# Designing a minibinder against a Rhizobium alpha/beta hydrolase

The target, an alpha/beta hydrolase sequence from Rhizobium laguerreae: MNDVVSAEGFADAHARIAFVGLSQGAIVALDAVASGRWRIGALVSFAGLLPPQRISSASRDTPVLLVHGGRDTTIPATASTLAAAQLGAAGFKVELDIEPGVGHTISSSGAEKALAFLKQTLA

The starting design, an 84-residue minibinder: RRRRPRPLVIIPPGDDLVAVADLARRARRRGFEVFVLPRERPADPSDPRPAEFPAAVLRILGLKRATVERAPDGIPYVVGAEPA

In silico complex, binder last:
């Protein structure tokens, strides 16, 4: 019997776990959290997007920070704007930060914003 | 009496390994435990590296331990895991 008790036994440990992804890693993590496959203490997406899907209510307790460079030519920053709107509509707590002069990467300022967010959220 | 574990940051593999390494270094300085996940395949049987699972997914699935190794590019990654 795959025991729901086993999944619940990891709930407290999950509250102290965060995913921080860049580009494809962010897309994987956003998909997993939005679909309900991962219930974790925080998610940070750098330069990601949320694939089209039904968003599960099971994961909406995961706080989400979306960071995106405004000059990103690989994945437009509107991808994070759309993801924020979709997750917010589903009941997630979402913060969005568009960095006007940044391309497809993690800036020093973005990294420090993410770590401050994680410190507050995973405490 | 048990100590509270450090918060864990899982970083999936990405295109910009330098940016990921920099983020991991910053996170460790702030007291986070950090695992950078291995590249999710090898599907190539000529590749001697073992099959890999993200450490956070292993912990969520009830696996207790993962072995971490340093890739040639300097990024630590998970090599193996043990069931609970």
């Amino acid at each position: 019997m795959n025991d729901v008790v086993s999944a619940e036994g990891f709930a407290d440990a999950h509250a102290r776990i965060a995913f921080v992804g860049l580009s494809q890693g962010a897309i994987v993590a956003l998909d997993a959290v939005a679909s309900g496959r991962w219930r974790i203490g925080a998610l940070v997406s750098f330069a990601g997007l949320l694939p089209p899907q039904r968003i599960s209510s099971a994961s909406r307790d995961t706080p989400v920070l979306l960071v995106h460079g405004g000059r990103d030519t690989t994945i437009p920053a509107t991808a994070s704007t759309l993801a924020a709107a979709q997750l917010g509509a589903a009941g997630f707590k979402v913060e969005l930060d568009i960095e006007p002069g940044v391309g497809h990467t993690i800036s020093s300022s973005g990294a420090e914003k993410a770590l401050a967010f994680l410190k507050q959220t995973l405490a | 009496r048990r100590r509270r574990p450090r918060p864990l940051v899982i970083i999936p593999p990405g295109d910009d390994l330098v940016a990921v390494a920099d983020l991991a270094r910053r996170a460790r300085r702030r007291g986070f435990e950090v695992f950078v996940l291995p590249r999710e395949r090898p599907a190539d049987p000529s590749d001697p590296r073992p099959a890999e699972f993200p450490a956070a997914v292993l912990r969520i699935l009830g696996l207790k331990r993962a072995t971490v190794e340093r890739a040639p590019d300097g990024i630590p990654y998970v090599v193996g895991a043990e069931p609970a």

The site comprised a target strand, Ile17 to Leu22, and the surrounding helices and loops. In the starting design, the binder's first strand paired with this strand, while its first helix lay against a target helix bearing Glu112 and Leu115. Below, target residues are always labelled as such, and all others belong to the binder.

All structures and binding effects were computed, and none was measured. Each candidate was made from, and compared with, the best design so far, called the reference.

## The first helix and its surroundings

The first candidate combined Asp16Lys and Arg26Phe, and its predicted affinity was essentially unchanged. Loop residue 16 lost its hydrogen bond to target Thr105. In the first helix, Phe26 packed on target Glu112 and Leu115, giving up arginine's salt bridge to the former and hydrogen bond to target Ser108. Nonpolar contact may have offset the polar losses, although the pose also differed. Neither edit was kept.

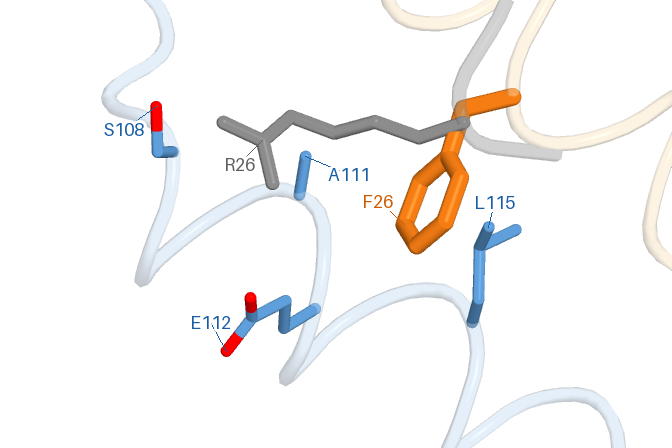
Arg26Phe near target Ser108, Glu112 and Leu115, with the old side chain gray, the new one orange and target residues blue. Dashes in these pictures mark polar contacts in a single prediction; the text goes by what most predictions agree on, which may be fewer bonds.

Ala19Leu with Ala56Pro gave a higher predicted affinity. In the first helix, Ala19 had touched target Ile106, whereas the longer leucine reached target Leu22, a suitably nonpolar partner. Pro56, in the second helix, grazed target Ala13, His14 and Ile17. The pose shifted too: Pro7 took over the contact with target Ile17 from Leu8, which also lost its backbone hydrogen bond to target Arg16. The gain could not be assigned to either edit alone. This candidate became the reference.

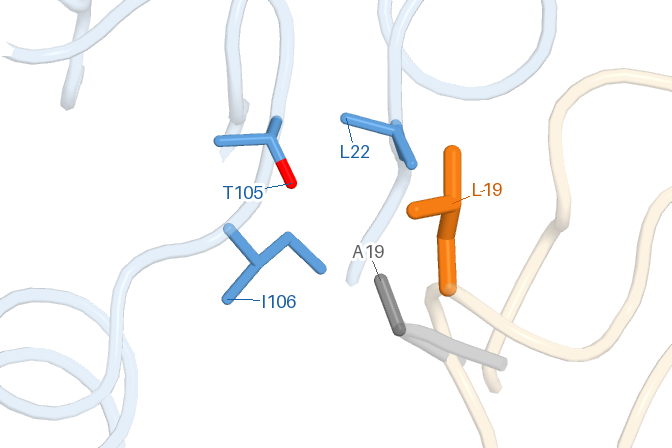
Ala19Leu near target Leu22, Thr105 and Ile106.

## The first strand and nearby loops

Leu8Ile, in the first strand, was disfavored by the calculation. Leucine had packed on target Ala18 and Val20. Isoleucine instead lay on target Ile17 and made backbone hydrogen bonds to target Arg16 and Ala18, much as residue 8 had at the start. Isoleucine branches closer to the backbone and may, in this setting, have encouraged the earlier strand alignment. The reference kept leucine.

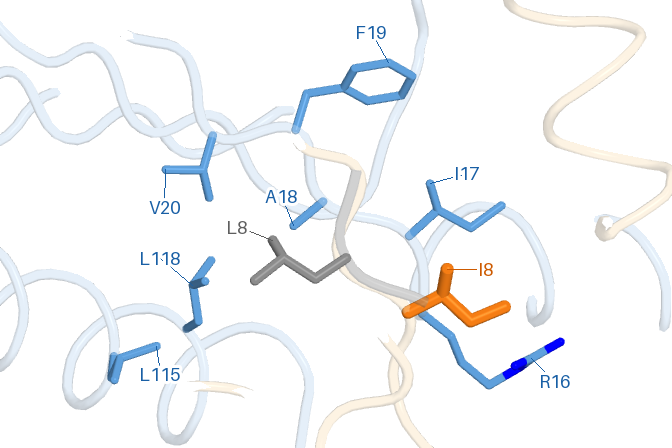
Leu8Ile near target Arg16, Ile17, Ala18 and Val20.

Phe32Tyr ranked level with the reference and was not adopted. In the loop after the first helix, phenylalanine had touched target Leu115, Leu118 and Leu122. Tyrosine, with its added hydroxyl, retained only the first of these contacts, which suggested that a ring here need not cover the whole leucine patch.

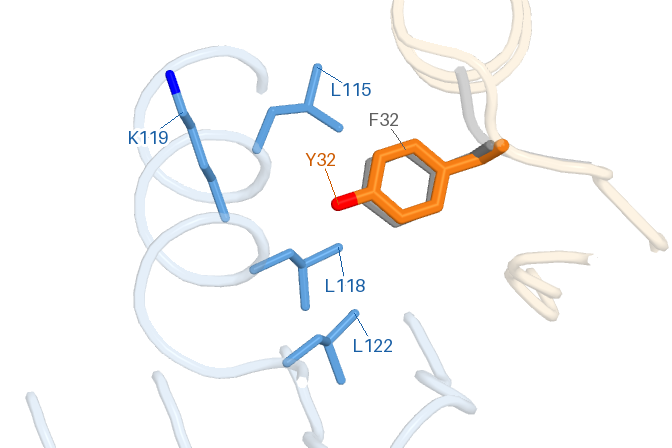
Phe32Tyr near target Leu115, Leu118 and Leu122.

With Ala51Val and Pro76Asn, predicted affinity increased. Neither position, one in a loop and the other in the fourth strand, made steady contact with the target before or after. The contacts therefore offered no explanation, although an effect on the binder's own fold was possible. Both edits passed into the reference.

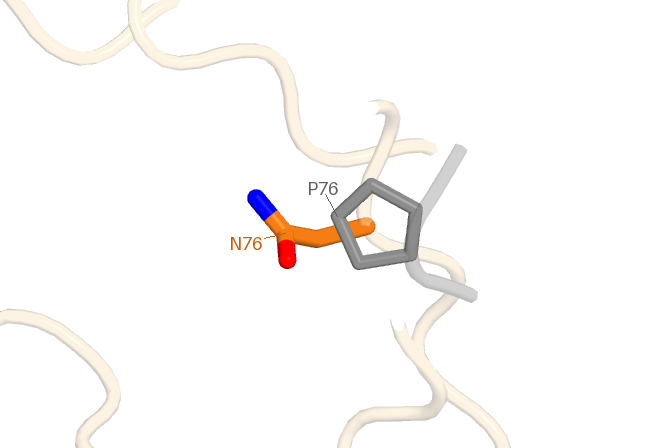
Pro76Asn, with no target residue near enough to be drawn.

Leu8Ile was next paired with Ala21Arg, and the calculation showed no clear preference. Residue 8 again traded its packing, here on target Ala18, Val20 and Leu118, for contact with target Ile17 and backbone bonds to target Arg16 and Ala18. Position 21, in the first helix, had no steady partner either way. The same rearrangement had earlier accompanied a loss, so its cost seemed to depend on the rest of the binder. The reference stood.

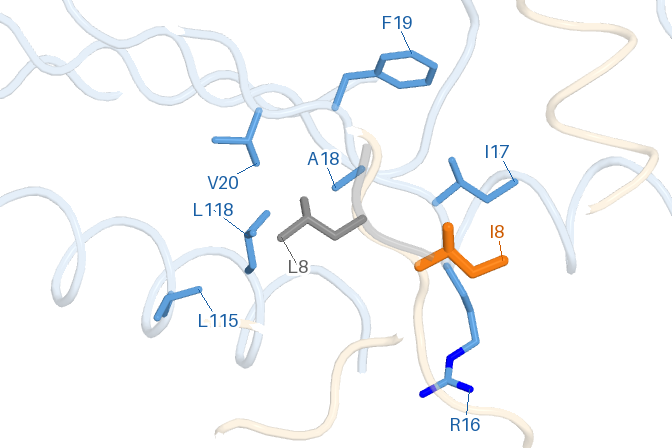
Leu8Ile near target Arg16, Ile17, Ala18, Val20 and Leu118.

The candidate carrying Leu8Gln and Asp22Asn was inferior by the score and was set aside. Glutamine made the backbone bonds to target Arg16 and Ala18, but replaced none of leucine's packing. In the first helix, Asn22 lost aspartate's faint contact with target Ser108. A polar amide plausibly suited the nonpolar surroundings of position 8 poorly, though the two edits were not separated.

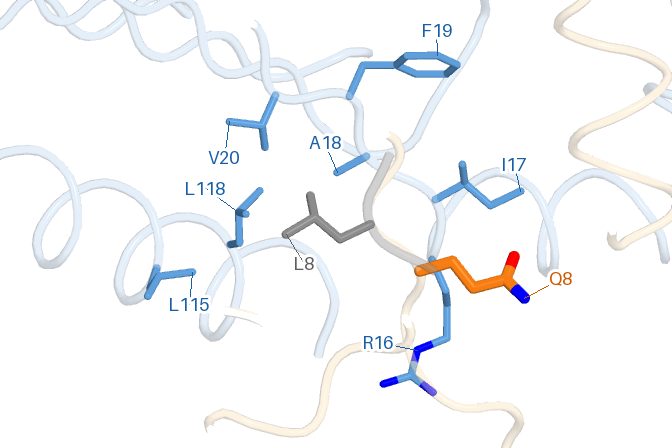
Leu8Gln near target Arg16, Ala18, Val20 and Leu118.

Arg39Lys made no appreciable difference to predicted affinity. The edit preserved the positive charge at a loop position where neither side chain steadily touched the target. Arginine was retained.

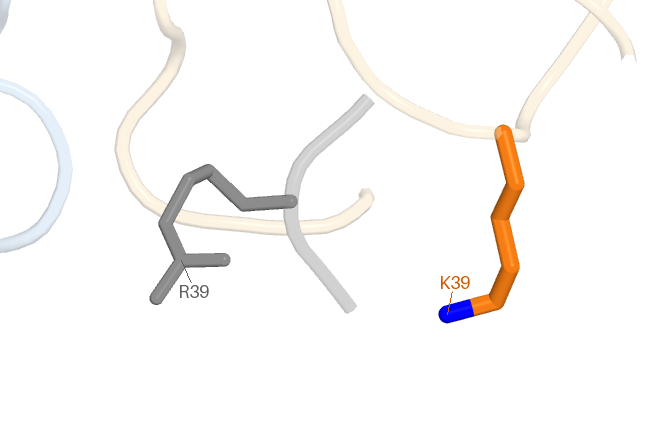
Arg39Lys, with the old binder laid onto the new pose and no target residue near enough to be drawn.

## The paired strands and flanking helices

Ile11Val together with Arg59Pro ranked about the same as the reference. Ile11, in the first strand, had packed on target Phe19, Gly25 and Trp38 and formed backbone hydrogen bonds with target Val20 and Leu22. Valine, one carbon smaller, kept everything except the contact with target Phe19, which Val57 picked up. In the second helix, Pro59 touched target Phe10, as arginine had, and also target Val5. Neither edit was carried forward.

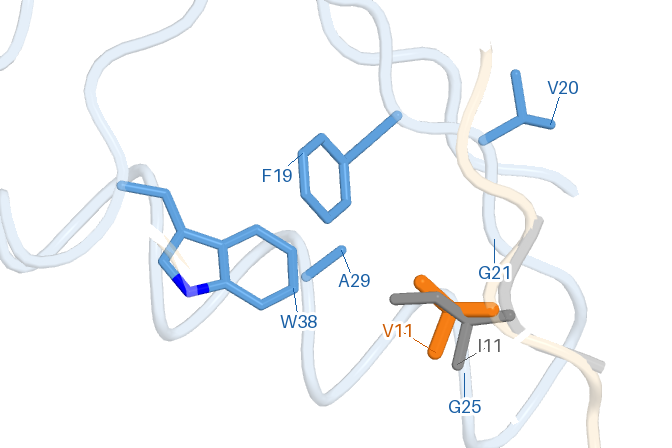
Ile11Val near target Phe19, Val20, Gly25 and Trp38.

Ile11Val alone also left predicted affinity about where it was. Valine again missed target Phe19 but preserved the backbone bonds and the packing on target Gly25 and Trp38. Both side chains are nonpolar, beta-branched and well suited to strands, which probably made them interchangeable here. Isoleucine stayed.

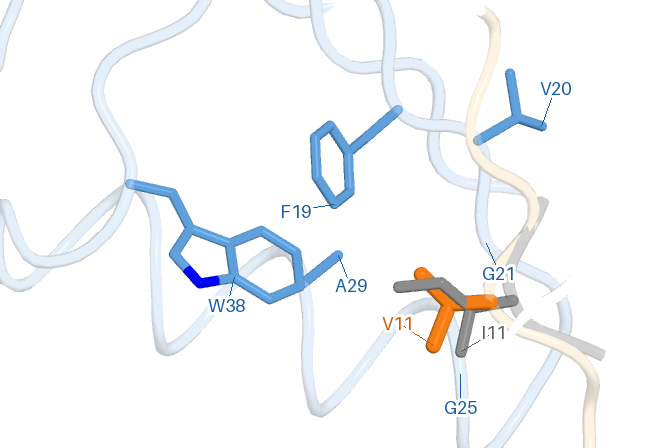
Ile11Val near target Phe19, Gly21, Gly25 and Trp38.

A candidate combining Leu8Ile, Asp16Glu, Ala21Arg and Phe32Tyr was superior by the score. This time Ile8 stayed on target Leu118 instead of moving to target Ile17. Tyr32 touched only target Leu115, as before, and positions 16 and 21 had no steady contacts. Arg26 shifted its packing from target Glu112 to target Leu115.

These contacts did not readily explain the gain. Three of the edits had brought no benefit earlier, but Asp16Glu was never tested alone and could not be given the credit. All four entered the reference.

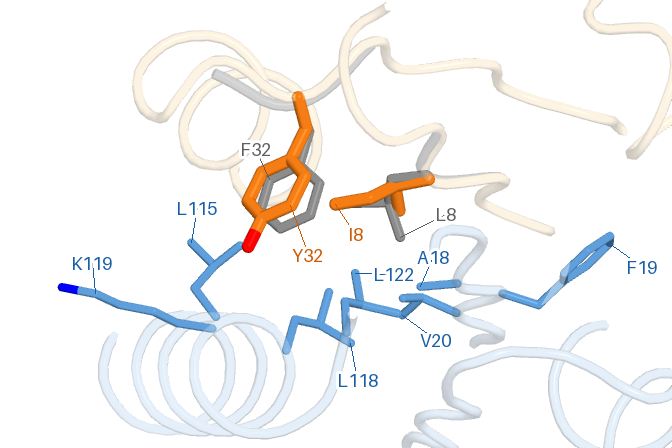
Leu8Ile and Phe32Tyr near target Ala18, Val20, Leu115, Leu118 and Leu122.

## The contacts around target Arg16 and Leu115

Predicted affinity decreased with Pro7Ser and Tyr32Lys. In the first strand, serine lost proline's packing on target Ile17, although it added a backbone bond to target Arg16. Lys32 made no steady contact where tyrosine had covered target Leu115. Each edit removed a ring from a nonpolar partner, so either could have caused the decline. Both were discarded.

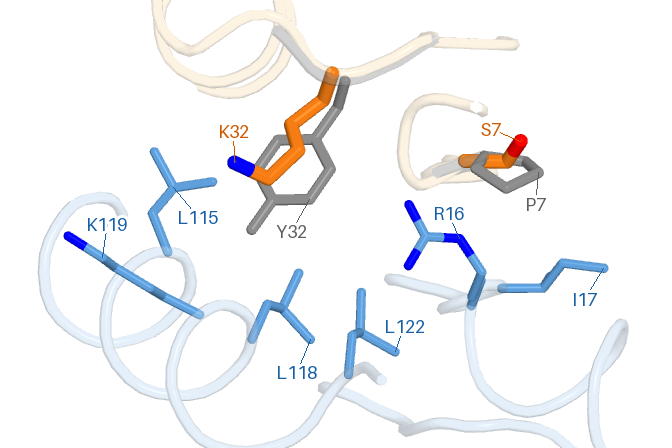
Pro7Ser and Tyr32Lys near target Arg16, Ile17 and Leu115.

Arg30Ala with Pro50Asp was neither favored nor disfavored. Shortening residue 30, in the first helix, removed a salt bridge to target Glu112 and packing on target Leu115, while loop position 50 remained out of contact. The salt bridge thus appeared dispensable, as exposed ion pairs often are because water competes for both charges. The reference was unchanged.

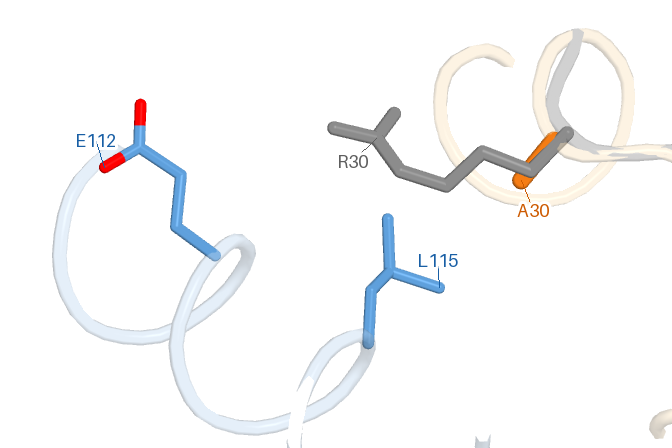
Arg30Ala near target Glu112 and Leu115.

The combination of Arg3Asp, Ile8Glu, Ile11Val and Leu23Phe ranked far lower and was rejected. In the N-terminal loop, Asp3 lost arginine's packing on target Arg16, despite offering an opposite charge. Glu8 left target Leu118 and only brushed target Ala18. The pose shifted, and Val11 lost the backbone bonds to target Val20 and Leu22. In the first helix, Phe23 kept leucine's contacts with target Val20 and Ala111 and added target Ala114 and Leu115.

Since Val11 had been tolerated alone, the charge at position 8 or the bulk at position 23 seemed likelier to have displaced the strand, though Asp3 could not be excluded.

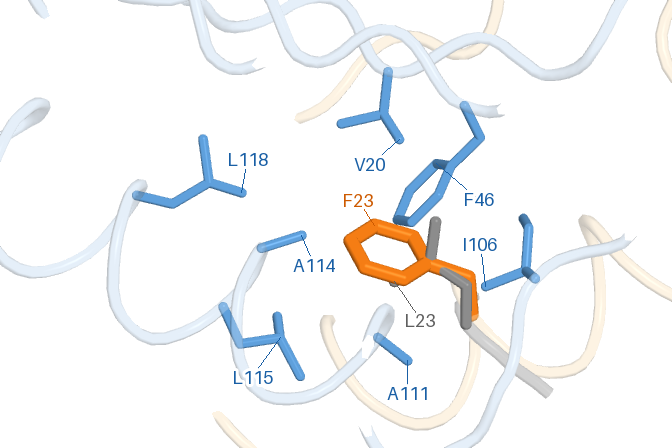
Leu23Phe near target Val20, Ala111, Ala114 and Leu115.

## The nonpolar centre and its borders

For Ile10Tyr, Ile11Thr, Leu19Arg and Leu23Met together, predicted affinity was much lower. Strand position 10 only grazed target Val20, before and after. Thr11, shaped like valine but polar, lost both the backbone pairing and the packing on target Gly25 and Trp38. Arg19 left target Leu22 and hydrogen-bonded to target Thr105, while Met23 exchanged target Val20 for target Ala114 and Leu115 in a shifted pose. The new contacts apparently could not compensate for those lost along the target strand. None of the edits was kept.

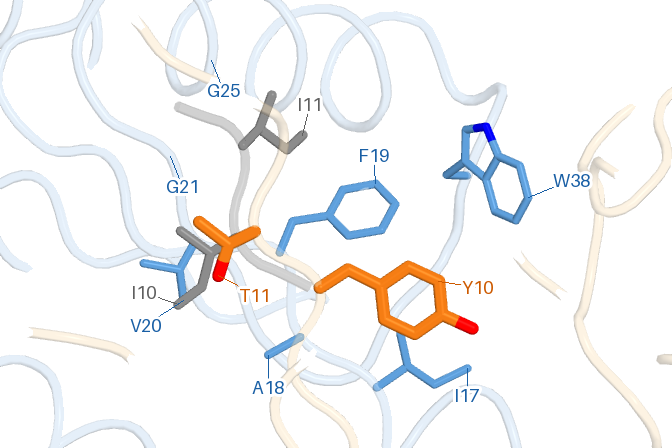
Ile11Thr and Ile10Tyr near target Phe19, Val20, Gly25 and Trp38.

The calculation disfavored Arg30Tyr with Tyr32Asp, so the reference remained. Tyr30 still packed on target Leu115 but could not form the salt bridge to target Glu112, and Asp32 lost contact altogether. Because that bridge had seemed dispensable, suspicion fell on position 32. Like lysine before it, aspartate put a charge beside a leucine patch, although neither was tested alone.

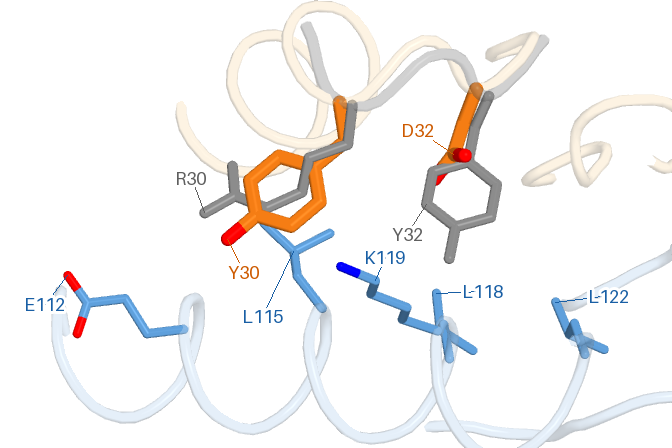
Arg30Tyr and Tyr32Asp near target Glu112, Leu115 and Leu118.

Predicted affinity fell sharply with Arg3Glu and Val20Lys, and both were dropped. Glu3 made no steady contact where arginine had lain against target Arg16. In the first helix, Lys20 lost valine's packing on target Leu22. The pose shifted, and Ile8 returned to backbone pairing with target Arg16 and Ala18. A charge in place of a nonpolar contact was a plausible cause, but the edit at position 3 may have contributed.

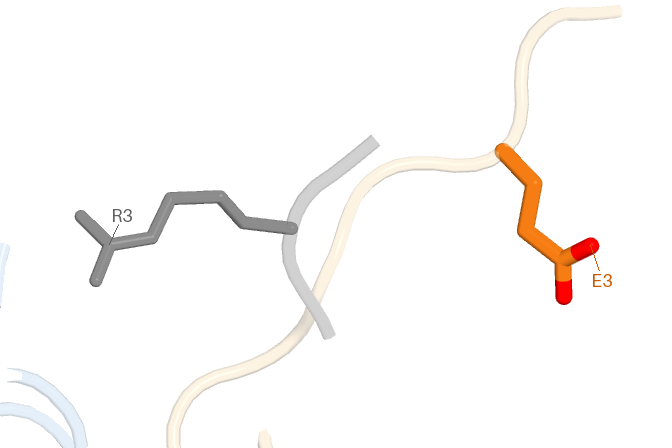
Arg3Glu, with the old binder laid onto the new pose and no target residue near enough to be drawn.

Ile11Val, Val20Ser, Tyr32Ile and Leu61Tyr produced a candidate that was far inferior by the score and was not retained. The model could not place it reliably, so its contacts were unknown. In the reference, Val20 had touched target Leu22, Tyr32 had touched target Leu115, and Leu61, in the second helix, had packed on target Phe19 and Trp38. Altering these along with Ile11 may have disturbed too many nonpolar anchors at once.

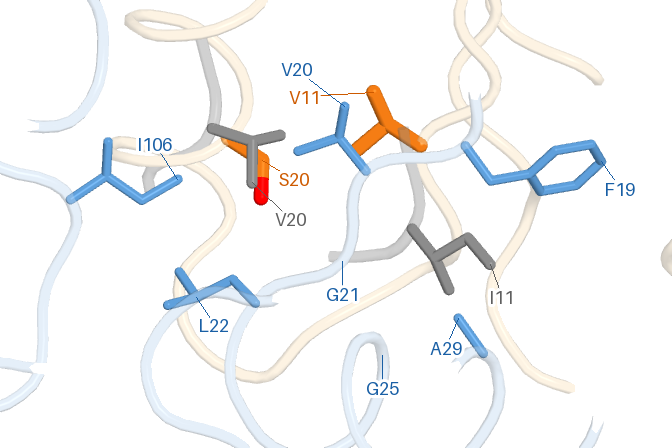
Ile11Val and Val20Ser, with the candidate laid onto the earlier design's pose, near target Phe19, Val20, Leu22 and Gly25.

Pro38Ala was favored by the calculation and became the reference. This loop position had no steady target contact with either side chain, although Arg26 regained its packing on target Glu112. Removing proline's backbone constraint may have let the binder settle differently, but the contacts did not establish a cause.

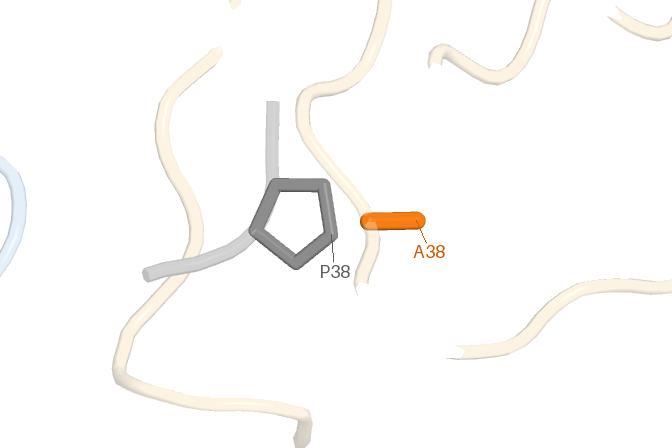
Pro38Ala, with no target residue near enough to be drawn.

## The complete interface

The best design overall was this last reference: RRRRPRPIVIIPPGDELVLVRDLARRARRRGYEVFVLARERPADPSDPRPVEFPAPVLRILGLKRATVERAPDGINYVVGAEPA

It carried Leu8Ile, Asp16Glu, Ala19Leu, Ala21Arg, Phe32Tyr, Pro38Ala, Ala51Val, Ala56Pro and Pro76Asn. Its predicted affinity was far higher than that of the starting design, and its interface was modelled with confidence.

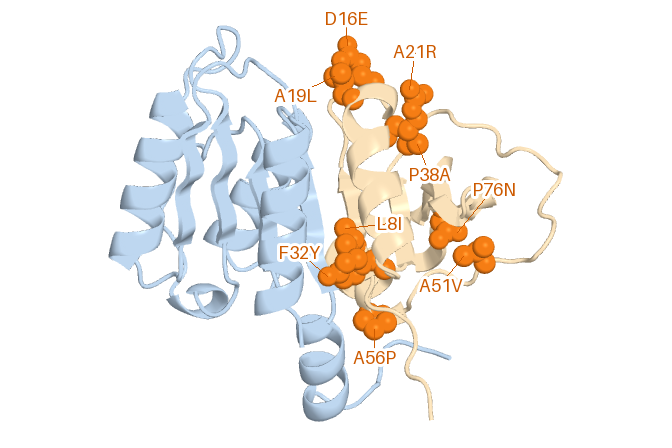
The final complex, with the target pale blue, the binder pale orange and side chains that differ from the start shown as orange spheres.

The predictions favored a binder that paired its backbone, through Pro7, Val9 and Ile11, with target Ala18, Val20 and Leu22, and surrounded this pairing with nonpolar side chains. Position 11 accepted isoleucine or valine against target Gly25 and Trp38. Position 8 suited leucine or isoleucine against target Leu118, depending on context. In the first helix, Leu19 and Val20 covered target Leu22, and Leu23 lay on target Val20, Ile106 and Ala111. In the second, Pro56, Val57, Ile60 and Leu61 covered the surface formed by target Ala13, Ile17, Phe19 and Trp38. Position 32 did best with an aromatic ring on target Leu115.

Polar contacts seemed more negotiable, since the salt bridge from either Arg26 or Arg30 to target Glu112 could be lost without a clear predicted cost. The calculations argued against polar or charged residues at positions 7, 8, 11, 19, 20 and 32, replacements for Leu23, and acidic residues at position 3, although all these were tested only alongside other edits. Some predicted gains came from positions with no steady target contact, so the binder's supporting loops also merited attention.